User: A tyrosine sits among lysines and arginines at a site on an HTH hxlR-type domain-containing protein from Polaribacter. How do mutations change a 63-residue minibinder's fit there?

Target: MDPNSLQTKSVKPHRSCAIAESIRVLGDKWSLLIMRDVILYKKCRFKEFKGSREKIATNILASRLKFLLEEGLLRKLDPTGTKKSTRYIATSAGLLVLPIIMEMYMFSINTVDKTALDTAQTLVREKFSVDRHLFEENRKAAYLDFVEELSELILT

Starting binder: MLSKEQRISMVEDDLLFLLMNYKDYEKNKDEYDWDDPEDKEFHDIIFKKIEEKMEELKKILKE

Structure prediction before any mutation:
Amino acid sequence: MDPNSLQTKSVKPHRSCAIAESIRVLGDKWSLLIMRDVILYKKCRFKEFKGSREKIATNILASRLKFLLEEGLLRKLDPTGTKKSTRYIATSAGLLVLPIIMEMYMFSINTVDKTALDTAQTLVREKFSVDRHLFEENRKAAYLDFVEELSELILT
Amino acid sequence: MLSKEQRISMVEDDLLFLLMNYKDYEKNKDEYDWDDPEDKEFHDIIFKKIEEKMEELKKILKE
């Protein structure tokens, strides 16, 4: 099911600003961190999100995952529930968040003195300066490959 | 058509993000149960991916 068909409820007839709508969907701290964990770190279960260094509270994580499902940025890999734990994966709409996450990362890196960057941050900054599009496409491809592998394991 | 240097760079990126996930797992290891098939599945996917990327890098470096 594509993201557009996941929003079967009536859409409000009046929308004022695309940036404001983006903030409504993505402007929460935890929503963006969950999407980072899904796309870049390949986390897909509740327990895995709980393990992130930012340490999200259980009730907040539950409400944020529900919100991301309702907005069509995540979907359940096995909606029939054959596994004990739900696997959350990014939809095509959810993958559009990747460039946004990378811009936030670069904003943070570019607002500090270069001498304050660690080796990994320095490396990422250099790679983005050379070919940001290639970096993002490679991360997207790696994520889609992971989803394919995970799908195959669920069928067994 | 990717150069050797480009292929090395791609594997480095893959490893970076896989290792970030593995570090989170290691820090929270007490929350995982090896006898739980879903916890084992999680570890096996990530760890096997790390091994595959390390072998891929090794092959590229020998070219």

Expert: That tyrosine is the target's Y41. All structures and binding changes here come from computation, with nothing measured. Each step is compared with the best design so far. Mutated residues are the binder's, and the partners they touch are the target's.

User: What do E38D and K49Y do in the second helix? E38 hydrogen-bonds to K84 and S85 and pairs with R87, while K49 forms a salt bridge with E149.

Expert: They bring a predicted loss and are dropped. D38 keeps S85 and R87 but loses the hydrogen bond to K84, and Y49 trades its salt bridge for contact with F146 and E149. Either could be responsible.

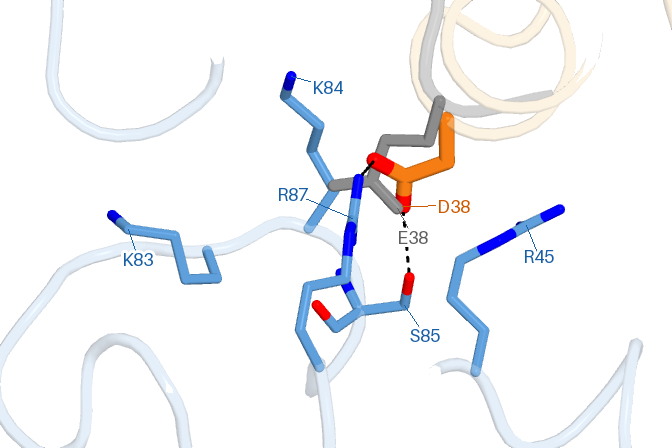
E38D near the target's K84, S85 and R87, with the old side chain gray, the new one orange and target residues blue. Here and below, any dashes link polar atoms that lie close in one sampled model; the text follows the consensus of the predictions, so the two can differ.

User: And N21D with D39N? N21, in the first helix, hydrogen-bonds to Y41's backbone. D39, in the second, pairs with R45 and K47.

Expert: The variant ranks far lower, with no reliable placement on the target. Aspartate lacks asparagine's hydrogen-bond donor, and asparagine lacks aspartate's charge, so both attachments may suffer.

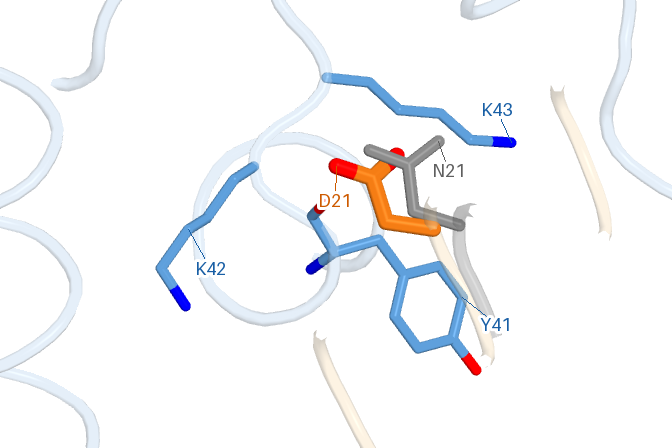
N21D laid onto the earlier pose, beside the target's Y41, K42 and K43.

User: What about E31D and Y32E, where the first helix runs into the loop? E31's backbone hydrogen-bonds to K47, and Y32 rests against that lysine.

Expert: The predicted loss is large. Neither replacement holds a lasting contact, and the binder's D33 and W34 meet K47 instead. Extra negative charge seems a poor substitute for the original loop fit.

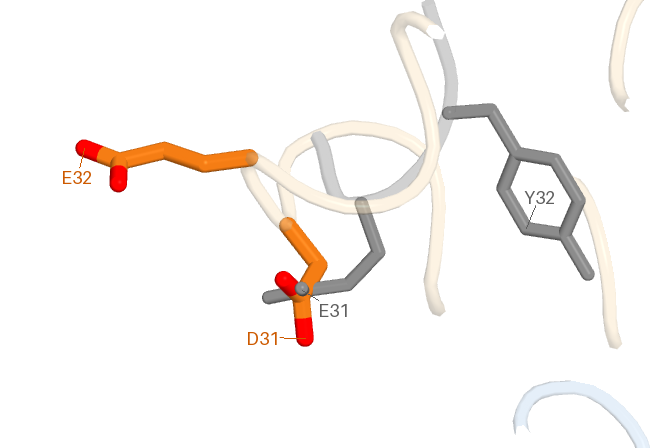
Y32E and E31D, with the old binder laid onto the new pose and no target residue close enough to draw.

User: I45, in the second helix, lies against F146 and L153. How does I45W fare?

Expert: It ranks higher and becomes the best design so far. W45 keeps F146 and reaches K42 in place of L153. Its broad ring probably covers more surface between the phenylalanine and the lysine's hydrocarbon stem.

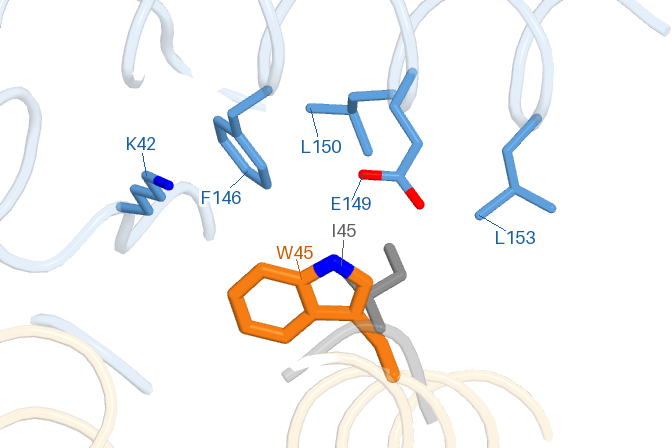
I45W among the target's K42, F146, E149 and L153.

User: D14, in the first helix, forms a salt bridge with R139. What happens with D14G?

Expert: It is a poorer predicted binder. G14 hardly reaches R139, so the lost charge pair is a likely cause, and glycine may also loosen the helix.

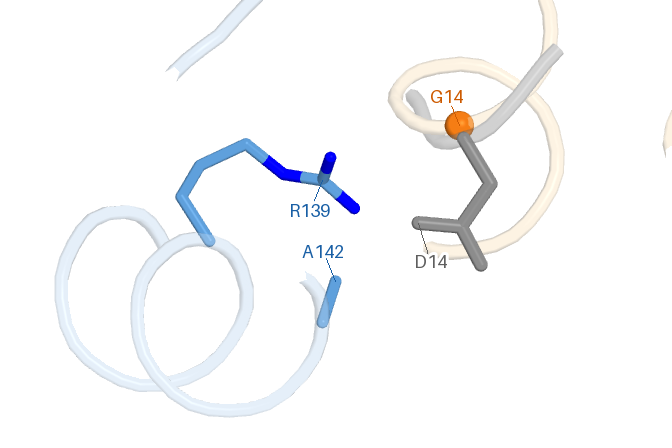
D14G beside the target's R139 and A142.

User: And D24S, further along that helix? D24 pairs with K43 and touches G51 and S52, but also sits near the target's like-charged D37.

Expert: It ranks far lower. S24 only grazes K43, and the binder's E31 loses its bond to K47. The salt bridge apparently outweighs any repulsion from D37.

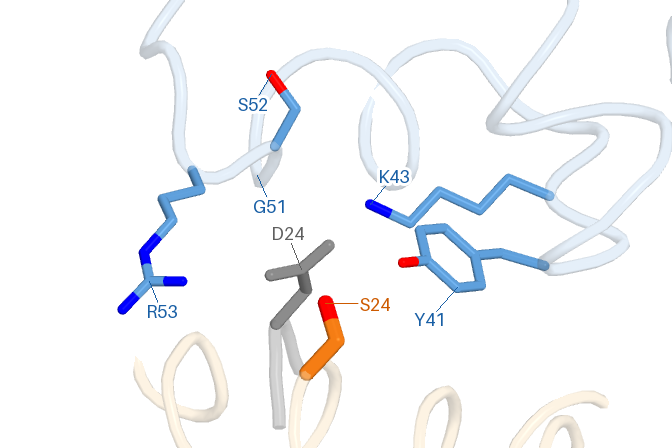
D24S near the target's K43, G51 and S52.

User: What about S9Y with W45I? S9, in the first helix, hydrogen-bonds to K127 through both side chain and backbone. W45 touches K42 and F146.

Expert: Together they give a large predicted loss. Y9 keeps only the backbone bond, and I45 returns to F146 and L153. Undoing the tryptophan probably contributes, but the tyrosine's share is unknown.

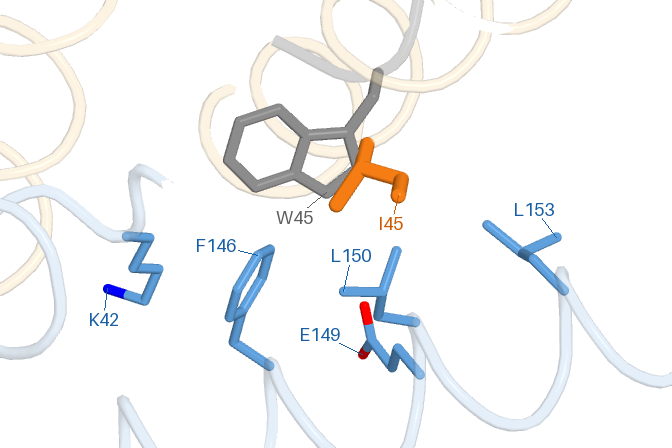
W45I near the target's K42, F146 and L153.

User: Next come D13T and E38D. D13, in the first helix, pairs with K127 and touches F135. E38 holds K84, S85 and R87.

Expert: This is a predicted gain, and both carry forward. T13 gives up the salt bridge and nestles against F135 and R139, which may suit its methyl group. D38 keeps its three partners and adds R45. Since E38D also appears in a lower-ranking pair, neither mutation can be credited alone.

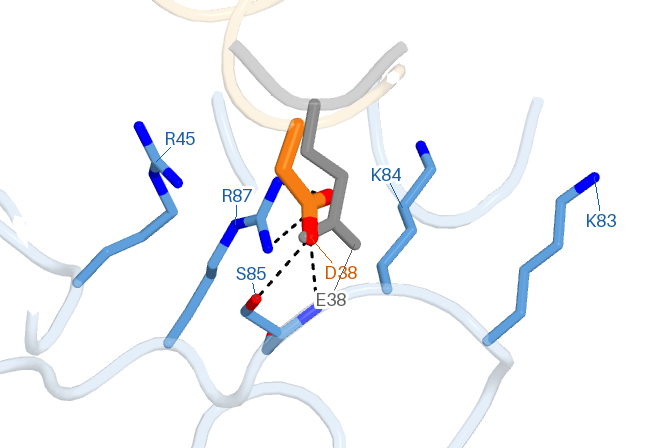
E38D among the target's R45, K84, S85 and R87.

User: How about E12F with E31P? E12, in the first helix, pairs with K127, and E31's backbone bonds to K47.

Expert: The design ranks far lower. Neither new residue keeps a stable contact, and the binder's Y32 leaves K47. Phenylalanine cannot form the salt bridge, and proline may distort the helix end.

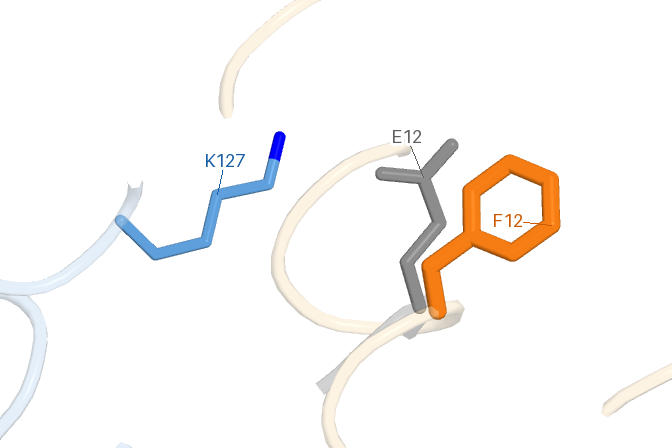
E12F beside the target's K127.

User: What does D24S do in this newer background, where D24 pairs with K43 and touches G51?

Expert: There is a predicted loss, smaller than before. S24 hydrogen-bonds to K43 and G51's backbone, but those neutral bonds seem not to replace the charge pair.

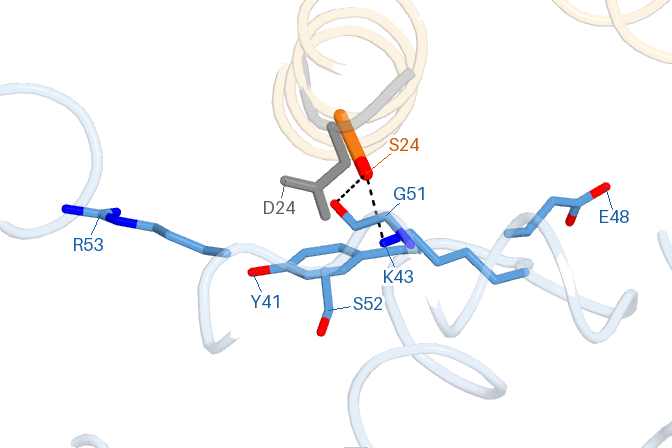
D24S near the target's K43, E48 and G51.

User: And M10R with M20G, both in the first helix? M10 lies against N138, and M20 against Y41.

Expert: The result is a better predicted binder and the new best design so far. R10 keeps N138 and adds a hydrogen bond from its backbone to R139. G20 scarcely meets Y41, while the binder's L16 gains L123. The helix may settle differently, though the two effects cannot be separated.

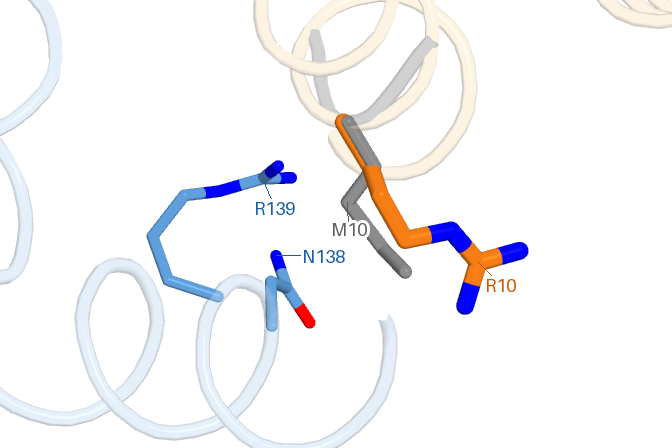
M10R beside the target's N138 and R139.

User: What of L16I with N21K? L16, in the first helix, fits against A120, L123 and V124. N21 bonds to Y41's backbone and touches K43.

Expert: That pair ranks lower. I16 loses A120, and K21 bonds to K42's backbone instead of Y41's. Either the altered branching or a long positive side chain among lysines could be the cost.

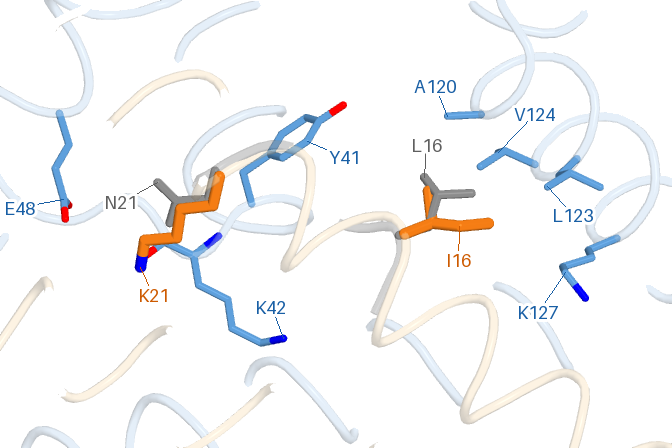
L16I and N21K near the target's Y41, K42, A120, L123 and V124.

User: In the second helix, E41 pairs with K84 and R87, and K48 with E149. What follows from E41L and K48R?

Expert: Predicted binding is about level, so neither is kept. R48 preserves the salt bridge, while L41 exchanges its charge pairs for contact with L153.

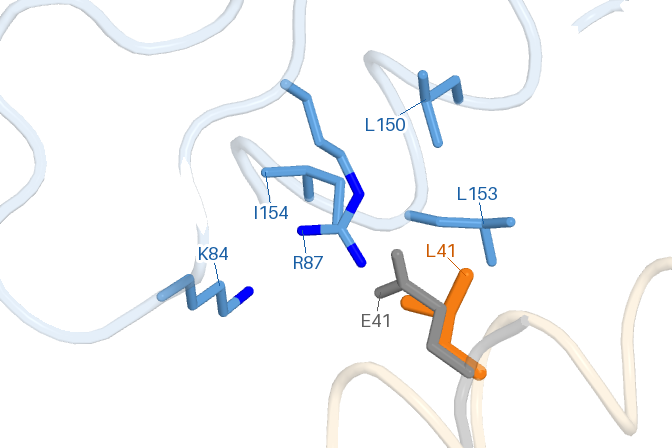
E41L near the target's K84, R87 and L153.

User: And N21K with D35K? N21 holds Y41 and K43, while D35, in the loop, has no regular partner.

Expert: A large predicted loss follows, and the binder shifts. K21 bonds to K42's backbone and pairs with E48, while K35 finds no partner. Added positive charge may sit badly on this basic surface.

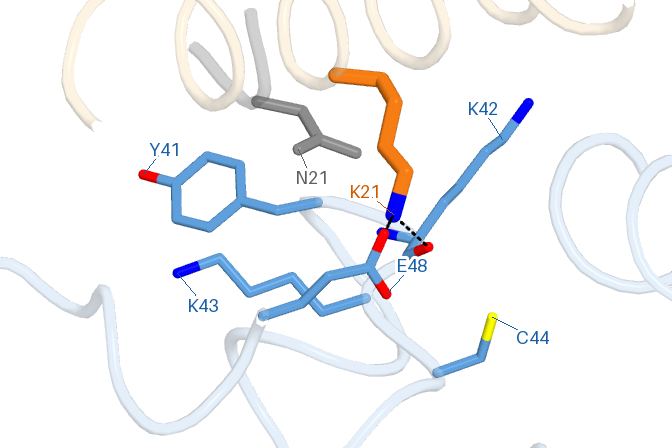
N21K near the target's Y41, K42, K43 and E48.

User: What about E41L alone, replacing the partner of K84 and R87?

Expert: The ranking is essentially unchanged, and E41 stays. L41 again touches L153, so nonpolar contact may offset the lost salt bridges.

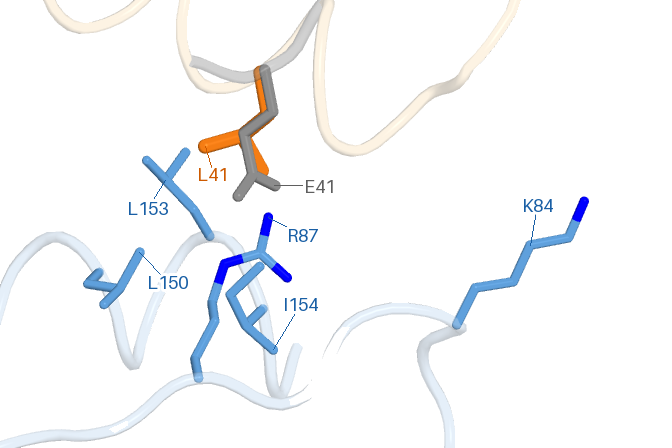
E41L beside the target's K84, R87, L150 and L153.

User: D39 pairs with both R45 and K47. How does D39I do?

Expert: It is a much poorer predicted binder. I39 touches K47 and E48 but cannot balance any charge. This single mutation suggests that the acid matters, consistent with the earlier pair containing D39N.

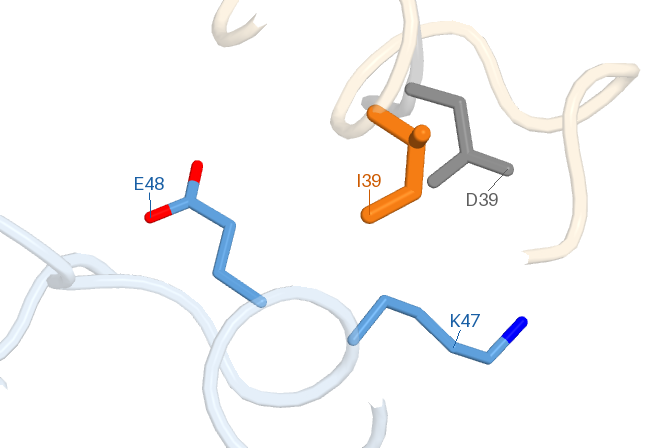
D39I near the target's K47 and E48, with the old binder laid onto the new pose.

User: And N21K with Y22K? N21 holds Y41 and K43, and its neighbour Y22 has no consistent target contact.

Expert: The variant ranks far lower and has no dependable bound structure. Losing the Y41 bond or adding positive charge might explain it, but there are no contacts to judge from.

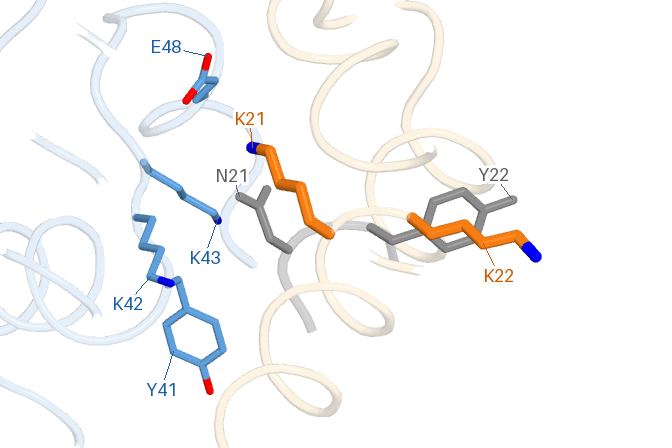
N21K and Y22K laid onto the earlier pose, near the target's Y41, K42, K43 and E48.

User: Which design comes out best, and what does this target want?

Expert: The best carries M10R, D13T, M20G, E38D and I45W. It ranks far higher than the start, with a confidently predicted interface.

Final binder: MLSKEQRISRVETDLLFLLGNYKDYEKNKDEYDWDDPDDKEFHDWIFKKIEEKMEELKKILKE

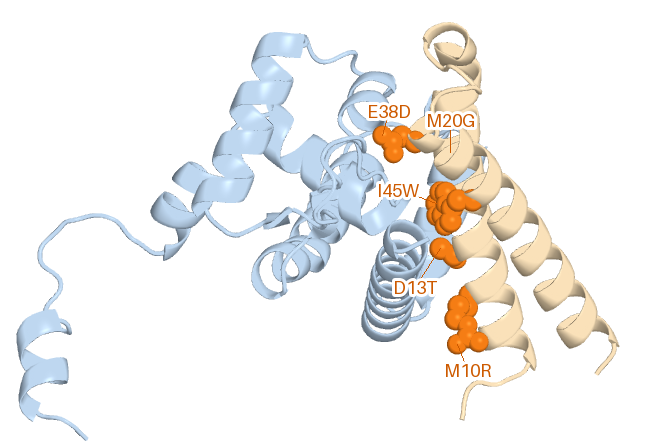
The final complex, with the target pale blue, the binder pale orange and the changed side chains as orange spheres.

The predictions favor acids facing the target's basic residues: binder D14 at R139, D24 at K43, and D39 at R45 and K47. They also favor a large aromatic at binder position 45, against K42 and F146. Position 41 accepts glutamate or leucine, and position 48 appears to accept lysine or arginine.

Paired mutations give less certain support for binder N21 at Y41's backbone, L16 on the patch around L123, S9 and E12 at K127, and E31 and Y32 at K47. The same caution applies to R10, T13, G20 and D38. For predicted binding, avoid removing the acids at 14, 24 and 39, and be wary of charging position 21 or reshaping the start of the loop.